Researcher: How does a small helical protein grip a surface where leucines and an isoleucine lie among acidic side chains, with an arginine alongside? That is the problem at this site on CbiX, a bacterial cobalamin biosynthesis protein.

The target sequence is: MKALLIIAHGSRRHQSNDEVTNIAKQIRTCEEHDFDIVESAFLELAETLIPTGIERCIKSGAKEIIVVPYFLNSGTHVTKDIPEIISAQKSLYPDINITLTRHLGASPVMLDLILQTASDTVIN

The starting minibinder, 66 residues long, is: SMEDMLRAMRAMLDAMEAMLKAMRRRRRESGEEDEEADEAEEALSHARFRFSIMYYKLLAKLKAAS

Predicted starting complex, target first:
């Protein structure tokens, strides 16, 4: 089984964390992707931290986990903290294929997303 | 032993998490904005994260050695 794990920084504002969790829920109900499991997790300030999110994916039957950092910019979290915790998780679960992608802001489609968001037809 | 040390580190992580939960609950109940309390919560949350990285690195090393 293949899992998608969306990871974000986490916030004291629970509404901010809910926005990320709701994206994962929406992807689960979508049938136009290859992921059998979709989870979210956070670096800090939330109930589900990154190691717990990975463990949930594995307990759900994942043999492959694609970790997507929900970050717009490459600060210390993207360049150091997330790679370090993911590397430790890879070592802990050698039979699971854990892959860390580029952060969302580095995606090739980010330019199109910005321009579309600036359009009068895109709200919030 | 390494196992005893890891058990102690796990307990410390659990304690930090409990403190963070208590701090968040107290702020919700008070309804007051408190910049020093917000800063303290953020600092503790960051310290817990850095500690967890070390914990999982050591755990992985122990498991690889077995």
């Amino acid at each position: 089984m293949k899992a998608l794990l969306i990871i974000a920084h986490g916030s004291r504002r629970h509404q901010s964390n809910d926005e990320v969790t709701n994206i994962a829920k929406q992807i689960r109900t979508c049938e136009e992707h290859d992921f059998d499991i979709v989870e979210s997790a956070f670096l800090e300030l939330a109930e589900t931290l990154i190691p717990t999110g990975i463990e949930r994916c594995i307990k759900s039957g994942a043999k492959e986990i694609i970790v997507v950092p929900y970050f717009l910019n490459s600060g210390t979290h993207v360049t150091k903290d997330i790679p370090e915790i993911i590397s430790a998780q890879k070592s802990l679960y050698p039979d699971i294929n854990i892959t860390l992608t580029r952060h969302l802001g580095a995606s090739p489609v980010m330019l199109d997303l910005i321009l579309q968001t600036a359009s009068d037809t895109v709200i919030n | 032993s390494m196992e005893d040390m890891l058990r102690a580190m796990r307990a410390m992580l659990d304690a930090m998490e409990a403190m963070l939960k208590a701090m968040r609950r107290r702020r919700r109940e008070s309804g007051e904005e408190d910049e020093e309390a917000d800063e303290a919560e953020e600092a503790l949350s960051h310290a817990r994260f850095r500690f967890s990285i070390m914990y999982y690195k050591l755990l992985a090393k122990l498991k690889a050695a077995s």

Modeller: Every structure and outcome here is a computed prediction, untested by experiment. The binder's second helix supplies most of the starting interface, reaching from target R12 to target L92. Each candidate is made from, and compared with, the incumbent, the best design so far. Residues belong to the binder unless marked as the target's.

Researcher: What happens with E17→K in the first helix and S52→V in the second?

Modeller: The candidate ranks lower. Originally, E17 grazes target A46 and L49, and S52 lightly touches target I85. With the replacements, the binder cannot be placed reliably. Valine is bulkier than serine and might crowd the interface, but such faint contacts do not settle the cause.

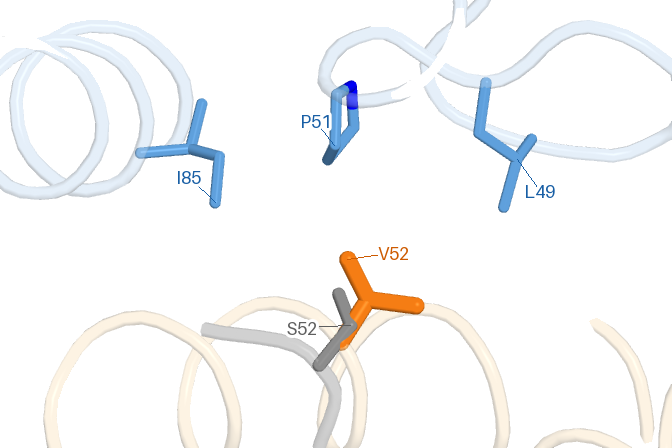
S52→V is shown with target L49, P51 and I85, with the old side chain in gray, the new one in orange and target residues in blue. Dashes in these pictures mark polar contacts in a single prediction; the text follows the consensus of the predictions, so the two can differ.

Researcher: And K21→V with R48→K?

Modeller: It ranks about level, so the incumbent stays. K21 brushes target E47, whereas valine makes no lasting contact. R48 hydrogen-bonds to the backbone of target L43 and rests against target L49, while lysine only skims that leucine. Elsewhere, H46 gains a hydrogen bond to target E44, which may offset the loss.

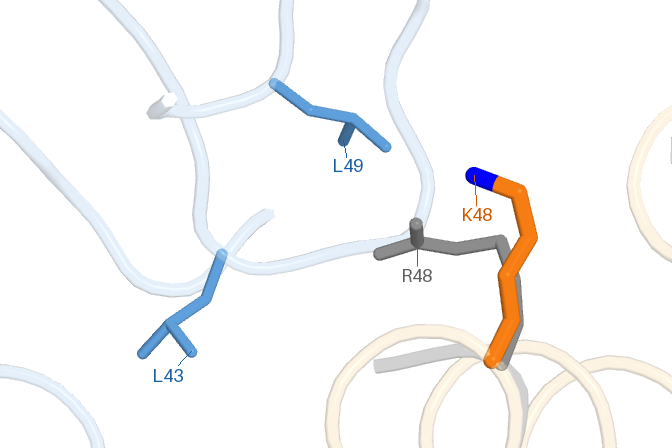
R48→K is shown beside target L43 and L49.

Researcher: How do R27→Q and K57→Q fare?

Modeller: Together they rank far lower. In the incumbent, R27 on the first helix sits near the like charge of target R12, and K57 on the second just reaches target E84 and A88. Neutral glutamine might be expected to ease the repulsion, yet no dependable complex emerges. The old contacts do not explain so large a drop.

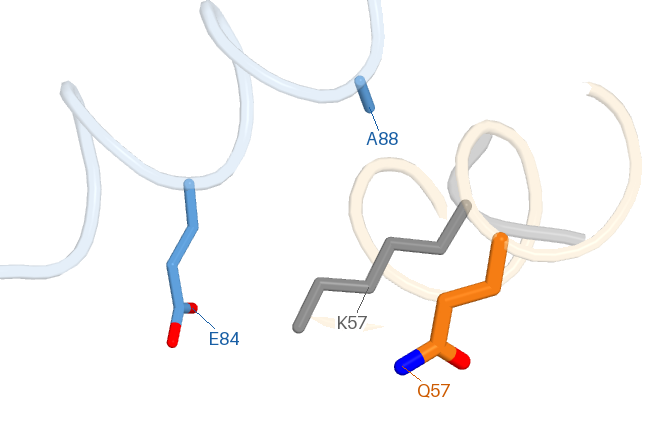
K57→Q is laid onto the earlier design's pose, near target E84 and A88.

Researcher: What about R24→F with F49→R?

Modeller: This also ranks far lower, and its placement is uncertain. R24 only grazes target L45, but F49, midway along the second helix, lies against target L43 and D81. Arginine could in principle pair with the aspartate, though burying its charge beside a leucine may cost more than that pairing returns.

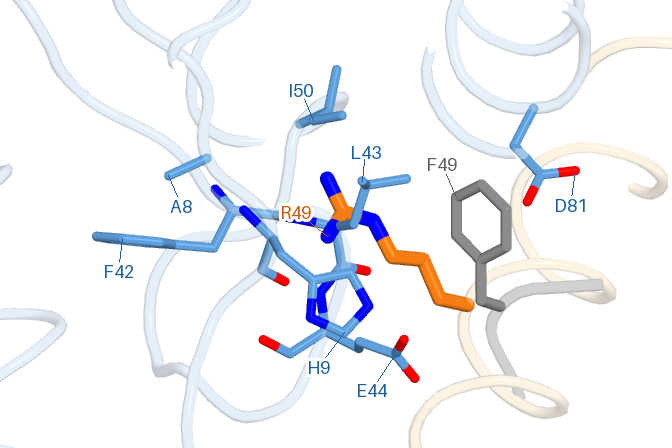
F49→R is overlaid on the earlier design's pose, among target residues including F42, L43, E44 and D81.

Researcher: Suppose the replacements are H46→R and Y56→W.

Modeller: The result ranks far below the incumbent. H46 has glancing contact with target E44 and H77, while Y56 nestles against target P51 and L92. No trustworthy arrangement is predicted afterward. Tryptophan's larger ring may fit that nonpolar patch poorly, although its effect cannot be separated from the arginine's.

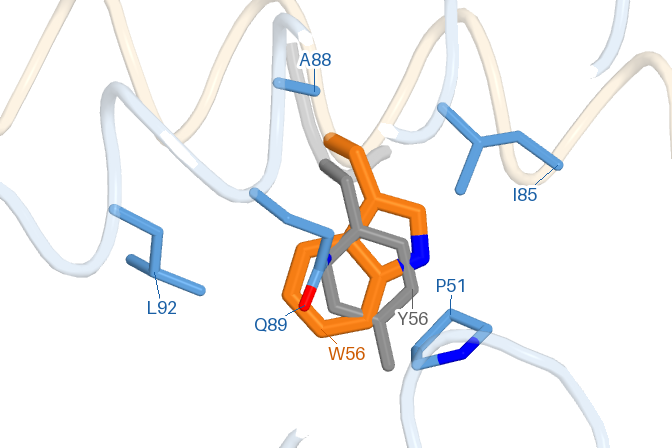
Y56→W appears with target P51, I85, A88, Q89 and L92.

Researcher: What comes of E42→Y and Y56→I?

Modeller: A much lower rank, with no clear binding position. The candidate gives up both the acid that forms a salt bridge with target R12 and the ring that meets target P51 and L92. Tyrosine cannot supply the charge, and isoleucine is shorter and lacks a flat face, so either loss could matter.

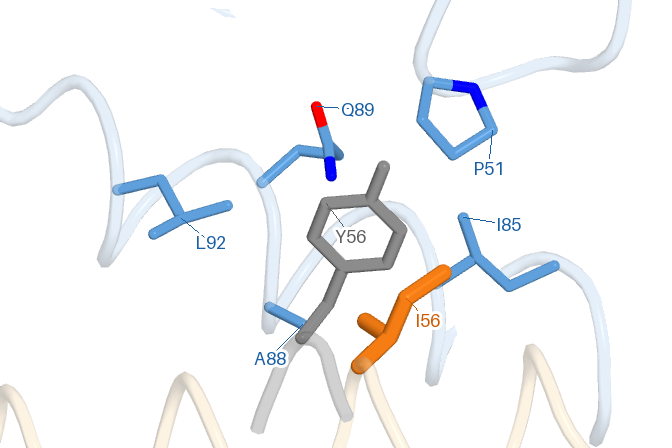
Y56→I is drawn among target residues including P51, I85 and L92.

Researcher: And R48→E together with I53→R?

Modeller: That pair ranks lower, leaving the new contacts unresolved. Glutamate cannot donate the hydrogen bond that R48 makes to the backbone of target L43, and it brings negative charge toward an acidic loop. I53 leans on target E84 and I85, where a compact nonpolar side chain may fit better than arginine.

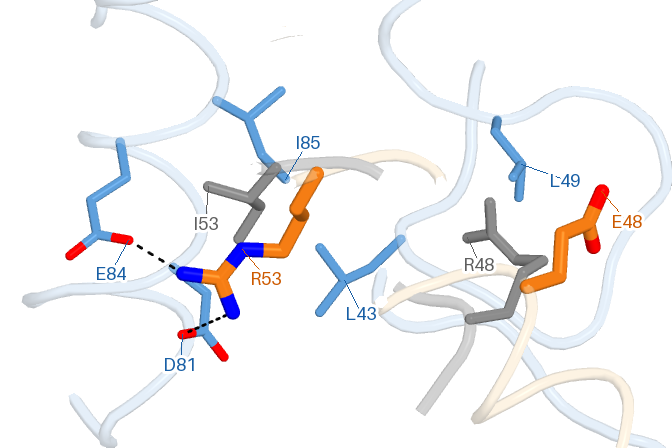
I53→R and R48→E are shown with target L43, L49, D81, E84 and I85.

Researcher: Where does E42→K with Y56→R land?

Modeller: Far lower, without a convincing docked structure. Lysine reverses the charge that pairs with target R12, and arginine puts a charge where tyrosine covers target P51 and L92. Tryptophan, isoleucine and arginine at position 56 all accompany large drops, which suggests that tyrosine suits this patch, though none is tested alone.

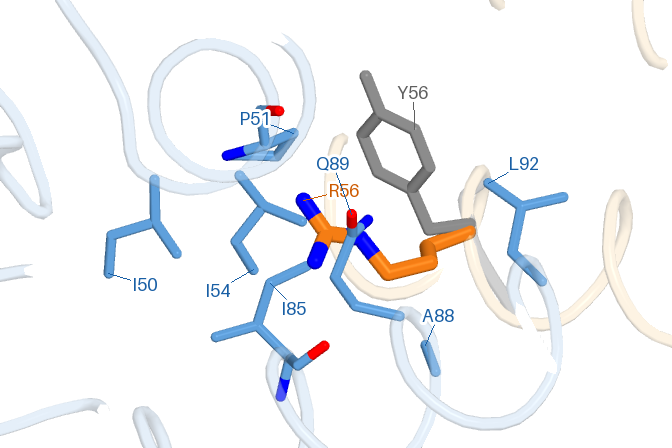
Y56→R is superimposed on the earlier design's pose, with target residues including P51, I85 and L92.

Researcher: What do F49→M and S66→Q do?

Modeller: This candidate ranks higher and becomes the incumbent. Methionine keeps phenylalanine's contacts with target L43 and D81 and also reaches target E44 and I85. Its flexible, nonpolar chain may follow this uneven surface better than a rigid ring. Position 66, at the binder's tail, has no persistent contact before or after, so methionine is the likelier contributor, though the pair does not prove it.

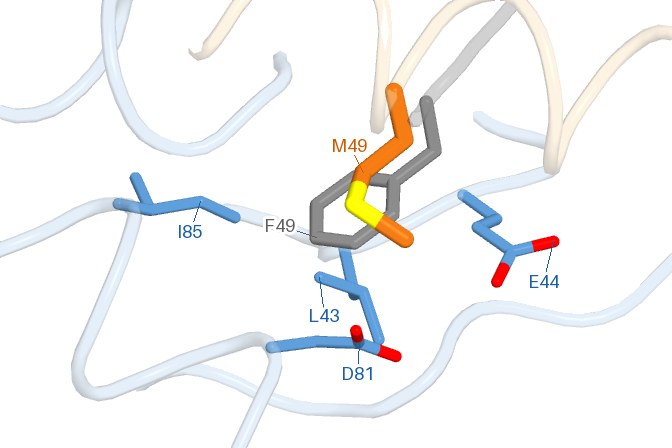
F49→M is shown against target L43, E44, D81 and I85.

Researcher: How about E17→L and L59→K?

Modeller: They rank higher, and both are carried forward. Where E17 only brushes target E47, leucine packs against it and removes a negative charge near that acid. K59 lies on target L92 as leucine did, presumably through its hydrocarbon stem. Elsewhere, K21 gains a salt bridge to target E47, R48 hydrogen-bonds to that residue's backbone, and K57 settles against target E84. The benefit may therefore be spread across the interface.

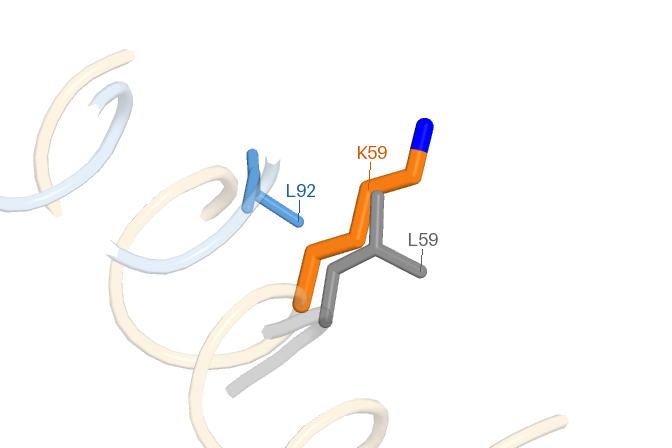
L59→K appears next to target L92.

Researcher: What is the effect of E39→A with K61→E?

Modeller: The design ranks lower, and neither is kept. Both positions lie on the second helix, and neither holds a contact with the target in either form, so the interface offers no explanation.

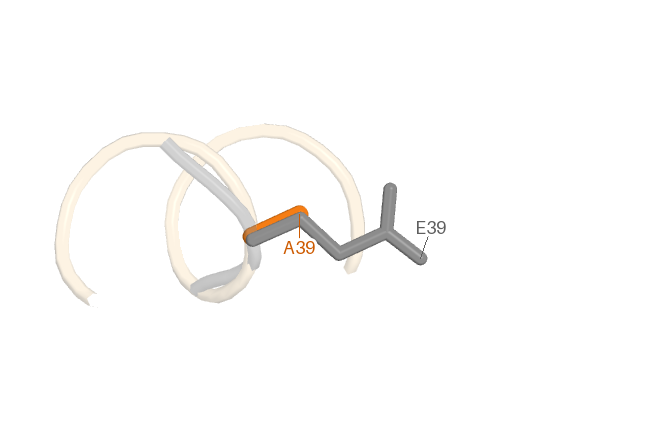
E39→A is shown with no target residue close enough to draw.

Researcher: And R28→E with D38→A?

Modeller: That combination ranks higher and takes over as incumbent. R28 has no stable contact, while E28 just touches target H14. D38 packs against target R12 and forms a salt bridge with it, whereas alanine scarcely reaches it. However, E33 in the binder's loop now bridges to that arginine, and R27 packs against it and hydrogen-bonds to its backbone. Giving up a salt bridge seems affordable when neighboring residues engage the same partner.

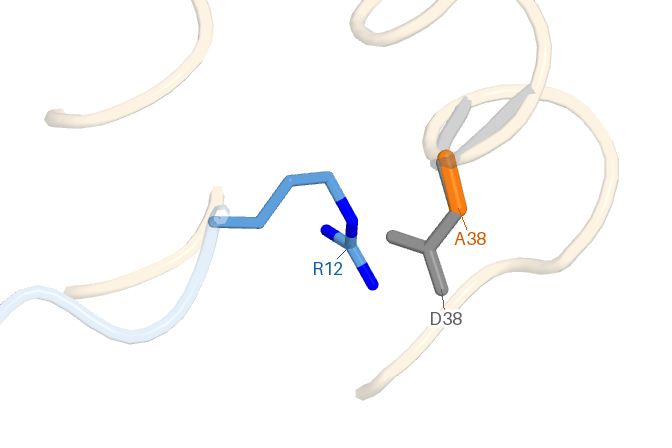
D38→A is drawn beside target R12.

Researcher: What follows from R48→Y and M49→R?

Modeller: The candidate ranks far lower. In the incumbent, R48 hydrogen-bonds to the backbone of target A46 and E47 and rests on target L49, while M49 meets target L43 and D81. The new arrangement is too uncertain to read. Tyrosine probably cannot reproduce arginine's backbone bonding, and position 49 again takes on a charge.

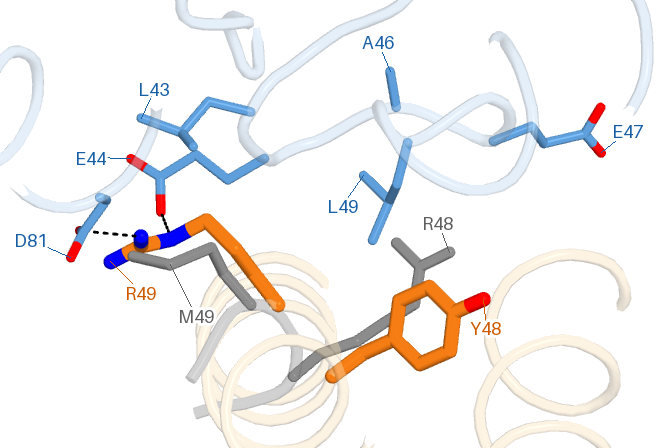
M49→R and R48→Y appear with target L43, E44, A46, E47, L49 and D81.

Researcher: What if M49→R comes with K59→I instead?

Modeller: It too ranks far lower, with no settled position on the target. The replacements remove methionine from target L43 and D81, and lysine from target L92. Since position 59 accommodates both leucine and lysine, suspicion falls on arginine at 49, which accompanies a large drop in every pairing. That position probably needs nonpolar packing despite the nearby acids.

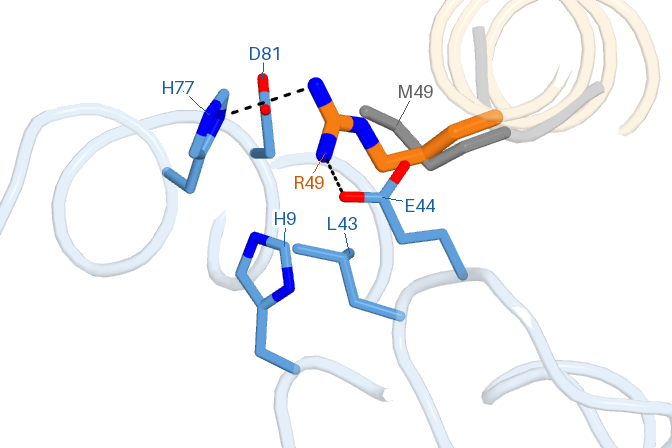
M49→R is shown among target H9, L43, E44, H77 and D81.

Researcher: How does E28→D with R48→K compare?

Modeller: It ranks lower. Aspartate grazes target H14 much as glutamate does. Lysine, however, loses the backbone bonds to target A46 and E47 and hardly meets target L49. L17 also loses its packing with target E47, and K57 its packing and salt bridge with target E84. M49 gains contact with target I85, but R50 comes near the like charge of target K80. The earlier candidate with lysine at 48 ranks level, so arginine's value may depend on the surrounding contacts.

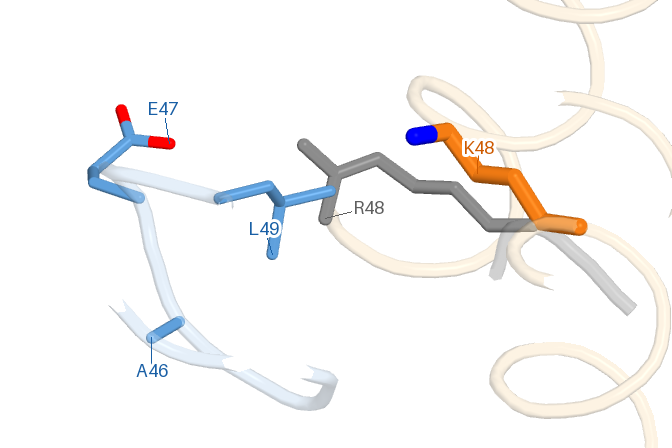
R48→K is drawn with target A46, E47 and L49.

Researcher: And H46→R with K57→S?

Modeller: This ranks lower, and the incumbent stands. H46 hydrogen-bonds to target E44, and arginine instead packs against it and forms a salt bridge. Serine, though, gives up lysine's packing and salt bridge with target E84 and only skims target A88. R27 also loses packing with target R12, and A60 with target S91. Those losses plausibly outweigh the new charge pair.

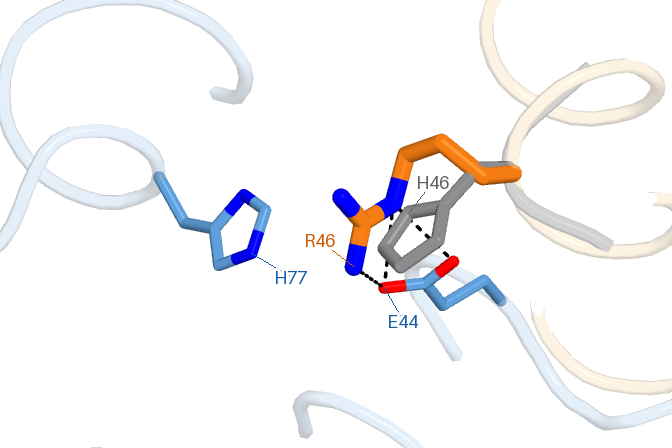
H46→R appears beside target E44 and H77.

Researcher: Which design is best overall?

Modeller: The one carrying E17→L, R28→E, D38→A, F49→M, L59→K and S66→Q. It ranks far higher than the start, and its interface is predicted with confidence.

Its sequence is: SMEDMLRAMRAMLDAMLAMLKAMRRRREESGEEDEEAAEAEEALSHARMRFSIMYYKLKAKLKAAQ

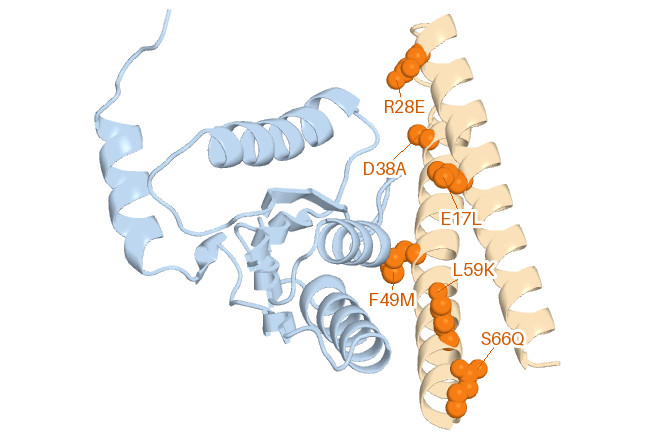
The whole final complex is shown with the target in pale blue, the binder in pale orange and side chains that differ from the start as orange spheres.

Researcher: So what does this target want from a binder?

Modeller: The predictions favor a helix with uncharged packing residues: flexible methionine at 49 against target L43 and D81, isoleucine at 53 against target E84 and I85, and tyrosine at 56 against target P51 and L92. K59, A60 and K63 complete the packing around that last leucine.

Around this core, they favor polar side chains with specific partners. E33, E41 and E42 pair with target R12, K21 with target E47, and K57 with target E84. S45, H46 and R48 hydrogen-bond to the target loop from E44 to E47, with leucine at 17 packing alongside.

They disfavor arginine at 49, replacing Y56 or E42, and neutralizing K57, although each of these lessons comes from paired replacements. Adding positive charge simply because the site is acidic is a poor guide: the predictions favor charges that reach a partner while leaving the nonpolar packing intact.